Side-chain substitutions in a minibinder against a Nonomuraea PCRF domain-containing protein

A helical surface that mixes acidic, basic and hydrophobic side chains poses a matching problem: a binder must cover the nonpolar groups while paying for any charge it takes out of water. The target here, a PCRF domain-containing protein from an unclassified Nonomuraea, presented such a surface to a 63-residue minibinder. Nothing was measured; all structures and effects on binding were computed.

Target sequence: MTDTAMPEAIKAQQQYDALDVEVQRLADLLPSSTELIEMDEIPEKVQKVRDQYEAARAKRLDALDVLLAAKSKLGDAPLKTEAALRKAARGGEPPAA

Starting binder: MKKRIKKIIYYILIWIDLIKKAINRLAREISERERYIIEIIEEIIEKILFFIIRFLIERRRRD

The two are predicted to dock like this:
């Protein structure tokens, strides 16, 4: 059987990084707490963006759980550091064993 | 007197917003295990904060 732990970890890192970007994009679209409290009511558009933000955060947390599980399967692999794994995920190459 | 209480609430909301931003930035600089725990805590805080804001808006509309 071929070793599938490193490709799995790379894919999980790619998924997490993509969701983190989306969470930050959505966070930037939302009003601050002080802006919200000054509104007469919460606009439907703001509620929709918040629903998307909450969903993206949930997906990001799931992706982080998958990433932690995938990294634990690497065992003593010398390239499981976060920096090395992100570099490999960005390039699409497996890190050097 | 009423104004003093509303001012205190407004100040607390400002501090919570600043703390949330600091925690989110720090979460990106720490290990993934610690980040997992912090992301759970952030989710709980976000839900409670939004509930409080909706409650305060609805209370103000009744007044």
């Amino acid at each position: 059987m071929t070793d599938t732990a490193m490709p799995e970890a790379i894919k999980a890192q790619q998924q997490y990084d993509a969701l983190d970007v989306e969470v930050q994009r959505l966070a930037d679209l939302l009003p601050s707490s002080t802006e919200l409290i000054e509104m007469d009511e919460i606009p439907e558009k703001v509620q929709k963006v918040r629903d998307q933000y909450e969903a993206a955060r949930a997906k990001r947390l799931d992706a982080l759980d998958v990433l932690l599980a995938a990294k634990s399967k690497l065992g003593d692999a010398p390239l499981k550091t976060e920096a090395a794994l992100r570099k490999a995920a960005r390039g699409g190459e497996p890190p050097a064993a | 007197m009423k104004k003093r209480i509303k001012k205190i609430i407004y100040y607390i909301l400002i501090w919570i917003d600043l703390i949330k931003k600091a925690i989110n930035r720090l979460a990106r600089e720490i290990s993934e295990r610690e980040r997992y725990i912090i992301e759970i805590i952030e989710e709980i805080i976000e839900k409670i904060l939004f509930f409080i804001i909706r409650f305060l808006i609805e209370r103000r509309r009744r007044d």

Each mutant was built on, and compared with, the best design up to that point, called the template.

The first mutant carried Y36R and E46D, both in the binder's second helix. Y36 had rested on target L61, L64, D65 and L68, and E46 had paired with target R50. The substitutions improved predicted binding, and this mutant became the template. R36 stayed against target L64 and formed a salt bridge with D65, while D46 retained the pairing with R50. The new ion pair may have helped, although neither change was tested alone.

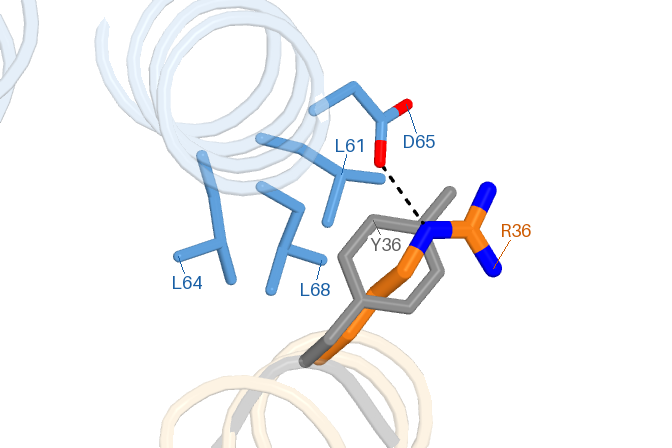
Y36R beside target L61, L64, D65 and L68, with the old side chain gray, the new one orange and target residues blue. Here and below, any dashes link polar atoms that lie close in one sampled model; only those that persist from model to model count as bonds in the text.

E42R and R60H altered the middle and far end of the same helix. E42 had formed a salt bridge with target R57, and binder R60 had hydrogen-bonded to the backbone of target I37 and M39. In silico, the pair lowered affinity sharply and was discarded. The mutant could not be placed reliably on the target. An arginine facing target R57 would plausibly be repelled, and histidine may have been too short to reach the backbone.

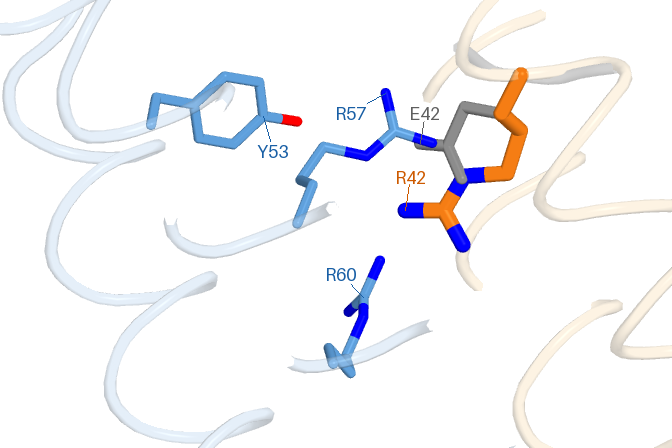
E42R with target Y53, R57 and R60.

R33E reversed a charge near the start of helix 2, where the arginine had only grazed target L68. It was computed to be favorable for binding and entered the template. E33 was just as peripheral, and binder R35 lost its packing on target L64, so the contacts did not explain the gain.

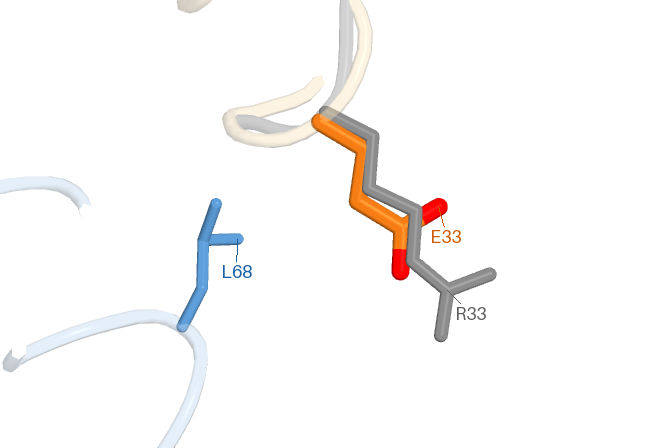
R33E near target L68.

N24W in helix 1 was combined with E42I, K47R and F50L in helix 2. N24 had brushed target Q24, E42 and K47 had paired with target R57 and E54 respectively, and F50 had lain against target L36, I42, Q47 and R50. Modelled in complex, this mutant appeared a much weaker binder and was dropped. W24 reached target R60, but both salt bridges disappeared and L50 scarcely met target R50. Leucine probably could not cover the patch occupied by the phenyl ring, though the other changes may have contributed.

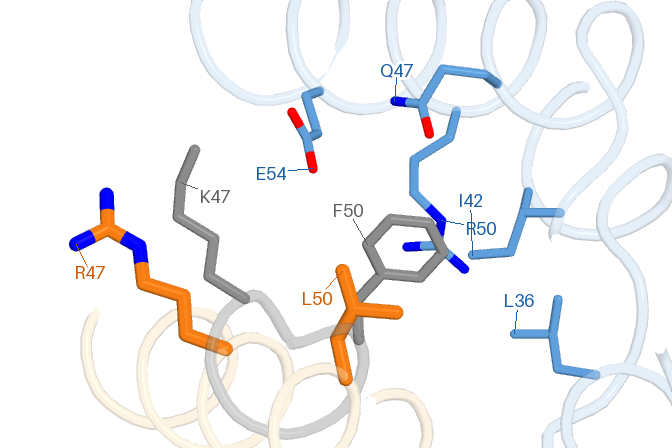
F50L and K47R with target L36, I42, Q47, R50 and E54.

R54K exchanged one basic residue for another at a helix 2 position that had packed against target I42. It did not appreciably move predicted binding, and the template stood. K54 touched target I42 and Q47 only lightly, and binder E32 and R35 lost contact with target E82. These interactions apparently contributed little.

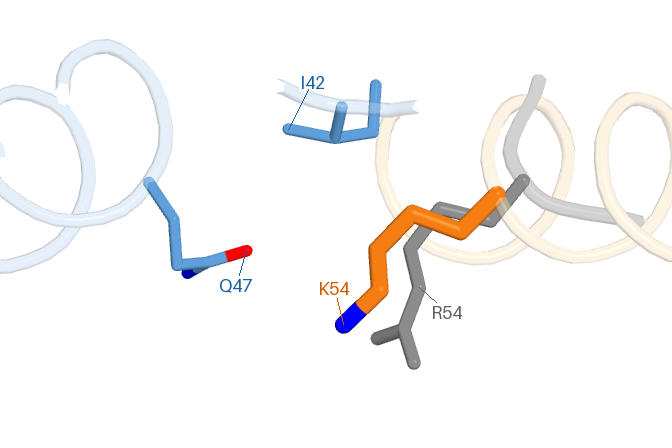
R54K beside target I42 and Q47.

R54K was then joined by K47D and, in helix 1, I8K and I14Q. I8 had made no lasting contact, I14 had skimmed target T34, K47 had paired with target E54, and R54 had lain on target I42. The set was expected to raise affinity, and all four substitutions were kept. K8 and Q14 added no contacts. D47, despite lying near target E54, formed salt bridges with target R50 and R57, and binder D46 also engaged R57 as binder E42 released it. Concentrating carboxylates opposite these arginines was the likeliest source of the gain.

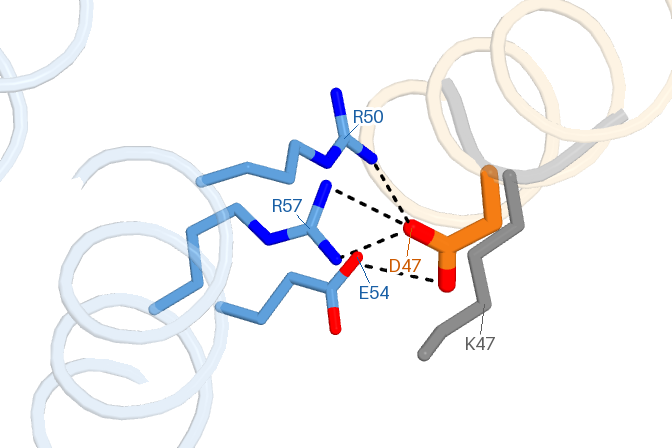
K47D with target R50, E54 and R57.

E43Y replaced a helix 2 glutamate that had packed on target R57 and formed a salt bridge with target R60. The substitution was predicted to be unfavorable and was not retained. Y43 still lay against R57 but had no charge to offer R60, suggesting that packing could not substitute for the ion pair.

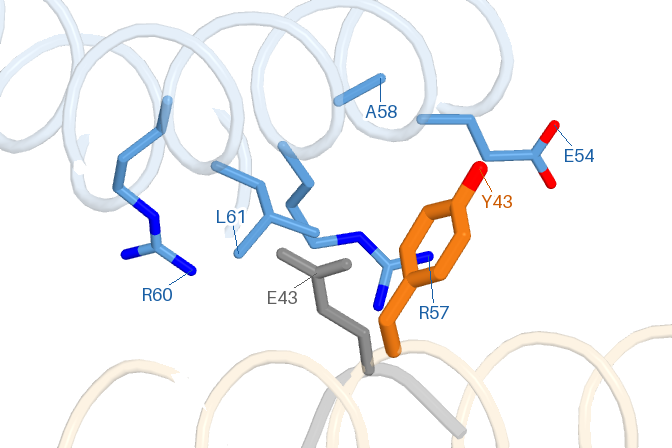
E43Y among target E54, R57, A58, R60 and L61.

Y10P and D17I in helix 1 accompanied E39P and D47E in helix 2. Y10 had contacted target E38, D17 had hydrogen-bonded to target S33, E39 had engaged target Y16 and R60, and D47 had bridged target R50 and R57. The modelled mutant seemed a far weaker binder and was set aside. No dependable binding arrangement emerged. Proline lacks the amide hydrogen that a helix needs and may have distorted both helices, while isoleucine could not have reproduced the hydrogen bonds of D17.

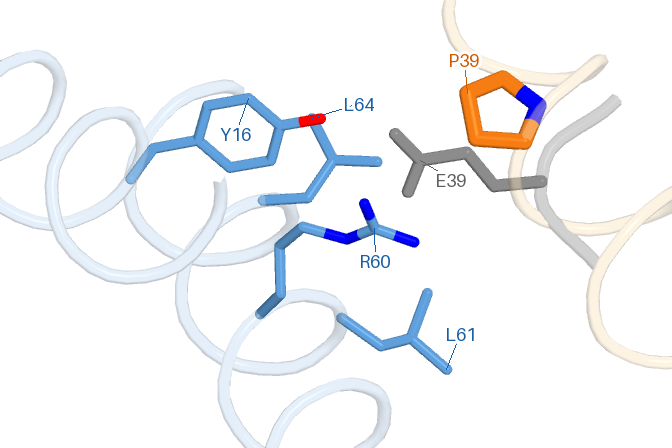
E39P with target Y16, R60, L61 and L64.

R28T, I30H, E32T and I40L spanned the binder's connecting loop and its flanking helices. R28 had bonded to target D20 and Q24, I30 had grazed target E82, E32 had met target K71 and E82, and I40 had packed on target L61. Together they impaired predicted binding, leaving the template unchanged. T32 hydrogen-bonded to target K71 and settled against L64, L67 and L68, while H30 remained marginal. However, T28 lost both polar partners and L40 left target L61, losses that probably outweighed the new packing.

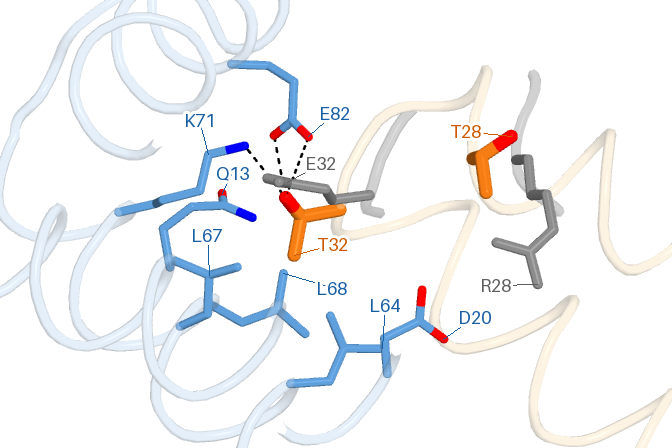
E32T and R28T with target Q13, D20, L64, L67, L68, K71 and E82.

Y10K and R60K placed a lysine in each helix. Y10 had rested on target E38, and binder R60 had bonded to the backbone of target I37 and M39. The calculations indicated lower affinity, and the pair was not adopted. K10 packed on target I37 and formed a salt bridge with E38, and K60 preserved the backbone bonds. The contacts thus offered no clear explanation, although loss of the aromatic ring was one possibility.

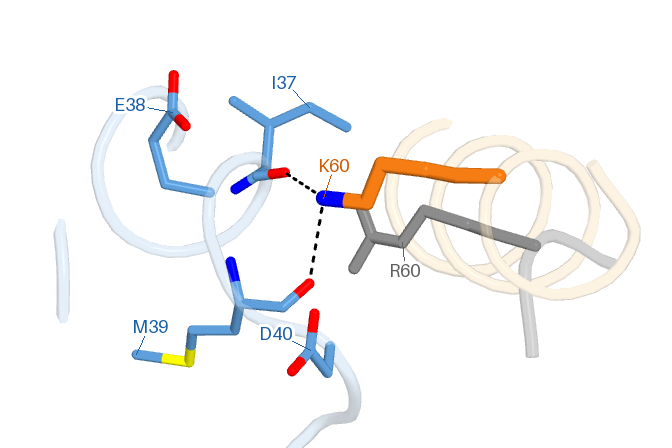
R60K beside target I37, E38, M39 and D40.

Y10K was also tested with E43K, D47L and I57R in helix 2. Y10 had contacted target E38, E43 and D47 had paired with the target's arginine cluster (R50, R57 and R60), and I57 had packed on target I37 and I42. The combination was computed to be strongly unfavorable and was abandoned. K10 again paired with target E38, and binder R57 hydrogen-bonded to the backbone of target L36, M39 and D40. K43 and L47, however, largely withdrew, and binder D46 lost target R50. Removing two acids and adding a positive charge opposite the arginines probably dominated.

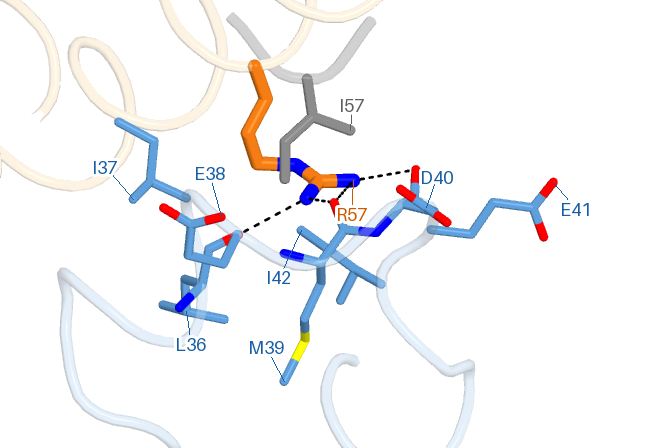
I57R with target L36, I37, E38, M39, D40, E41 and I42.

R36I and L49F put larger nonpolar surfaces on helix 2. R36 had packed on target L64 and paired with D65, whereas L49 had just reached target S33. In the model this mutant seemed no different as a binder, so the template was retained. I36 lay against target L61 and L64, F49 found no steady partner, and binder D17 and K20 gained contacts around target S33. Hydrophobic packing at position 36 may have offset the lost salt bridge.

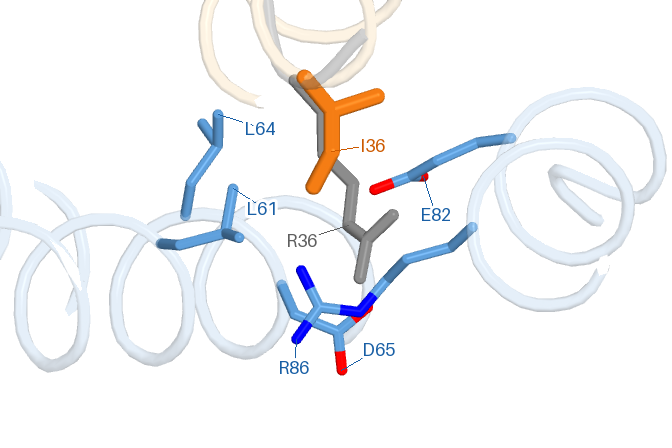
R36I, with the old binder laid onto the new pose, near target L61, L64, D65, E82 and R86.

R62N changed the binder's penultimate residue, which had no persistent contact with the target. It left predicted binding essentially unmoved and was not carried forward. N62 was equally detached, consistent with a position outside the interface.

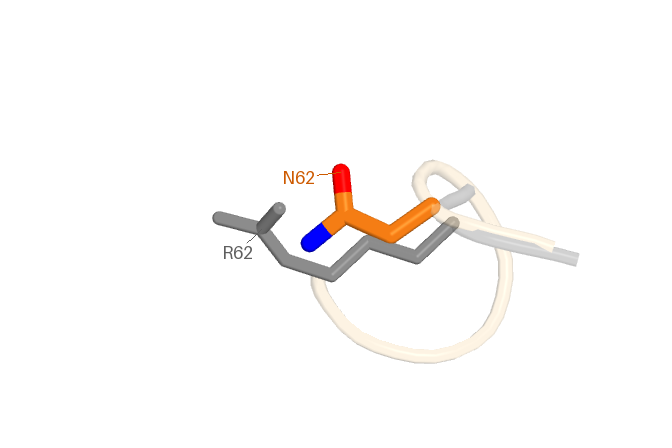
R62N, with no target residue close enough to be drawn.

E32G in the loop was combined with I53V, I57L and R60K in helix 2. E32 had paired with target K71 but lain near the like-charged E82. I53 had packed on target S33, L36 and I37, I57 on target I37 and I42, and binder R60 had bonded to the target backbone. In silico, affinity rose, and this mutant became the template. V53 kept the same partners, L57 extended its packing to target D40 and E41, and K60 formed a salt bridge with D40. G32 barely met the target, while binder R35 gained bonds to target Y16 and D20. Relief of repulsion and a closer fit to the target's loop were both plausible causes, but could not be separated.

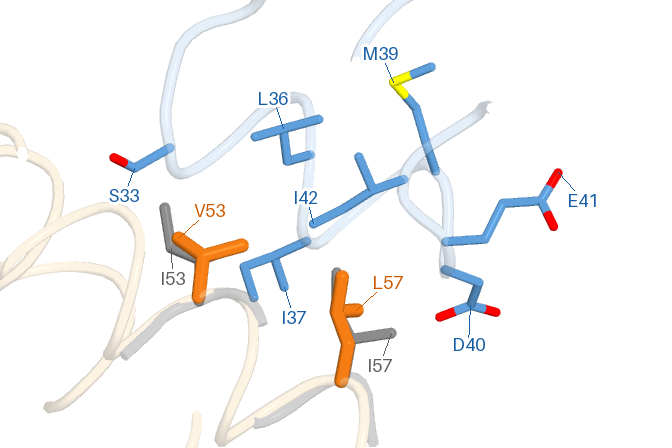
I57L and I53V with target S33, L36, I37, M39, D40, E41 and I42.

Q14L in helix 1 accompanied E39Q, D46W and F50E in helix 2. Q14 had packed on target T34, E39 had engaged target Y16 and R60, D46 had bridged target R50 and R57, and F50 had covered target L36, I42 and R50. The set was predicted to be highly unfavorable and was discarded. Modelling gave no trustworthy complex. The mutant removed two acids from the arginine cluster and put a charge against a hydrophobic patch, either of which could have been responsible.

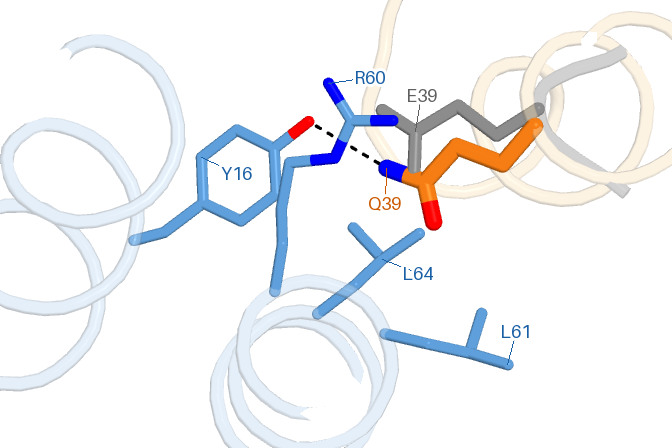
E39Q with target Y16, R60, L61 and L64.

Y10F and D17E in helix 1 were paired with R35K and D46Q in helix 2. Y10 had packed on target T34 and hydrogen-bonded to E38, D17 had bonded to target S33, R35 to target Y16 and D20, and D46 to target R50 and R57. The modelled mutant appeared about as strong a binder as the template, which stayed in place. F10 kept target T34, and E17 kept S33. K35 and Q46 gave up their salt bridges but packed on the target, K35 on Y16 and L64 and Q46 on Y53. That packing may have compensated, with binder D47 still available to the arginines.

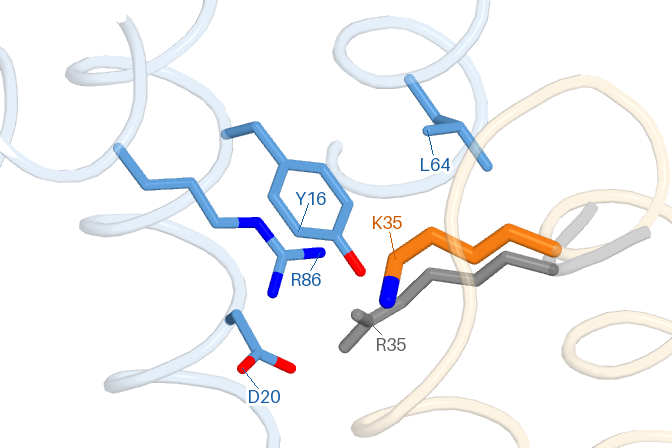
R35K with target Y16, D20, L64 and R86.

The best design overall carried I8K, I14Q, E32G, R33E, Y36R, E46D, K47D, I53V, R54K, I57L and R60K. It was predicted to bind far better than the starting binder, through a confidently modelled interface.

Final binder: MKKRIKKKIYYILQWIDLIKKAINRLAREISGEERRIIEIIEEIIDDILFFIVKFLLERKRRD

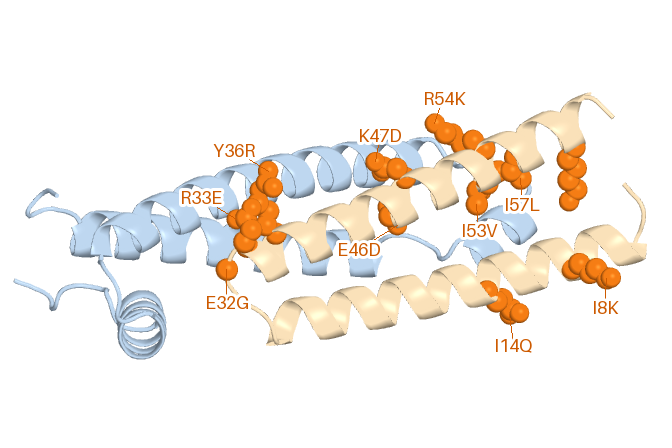
The whole final complex, with the target pale blue, the binder pale orange and side chains that differ from the start shown as orange spheres.

The predictions favored an interface carried mainly by helix 2, with acids at binder positions 39, 43, 46 and 47 facing target R50, R57 and R60. The clearest evidence was for E43, which was tested alone, whereas D46 could be neutralized in one combination. Further along, they favored phenylalanine at 50 and aliphatic residues at 53, 56 and 57 over the patch formed by target L36, I37 and I42, although position 56 was never varied. Basic residues at binder positions 60 and 61 complemented target D40 and E41.

At the other end of the helix, the preferred design had R35 bonding to target Y16 and D20, I40 on target L61, and R36 between target L64 and D65, where isoleucine also appeared acceptable. On helix 1, the models were compatible with either aromatic residue tried at 10 and either acid at 17, facing target T34 and S33 respectively. Mutants with positive charge at binder positions 42 or 43, a smaller or charged residue at 50, or proline within the helices were all predicted to bind much more weakly. Each carried other substitutions too, so these are features to avoid on chemical grounds as much as on the computed evidence.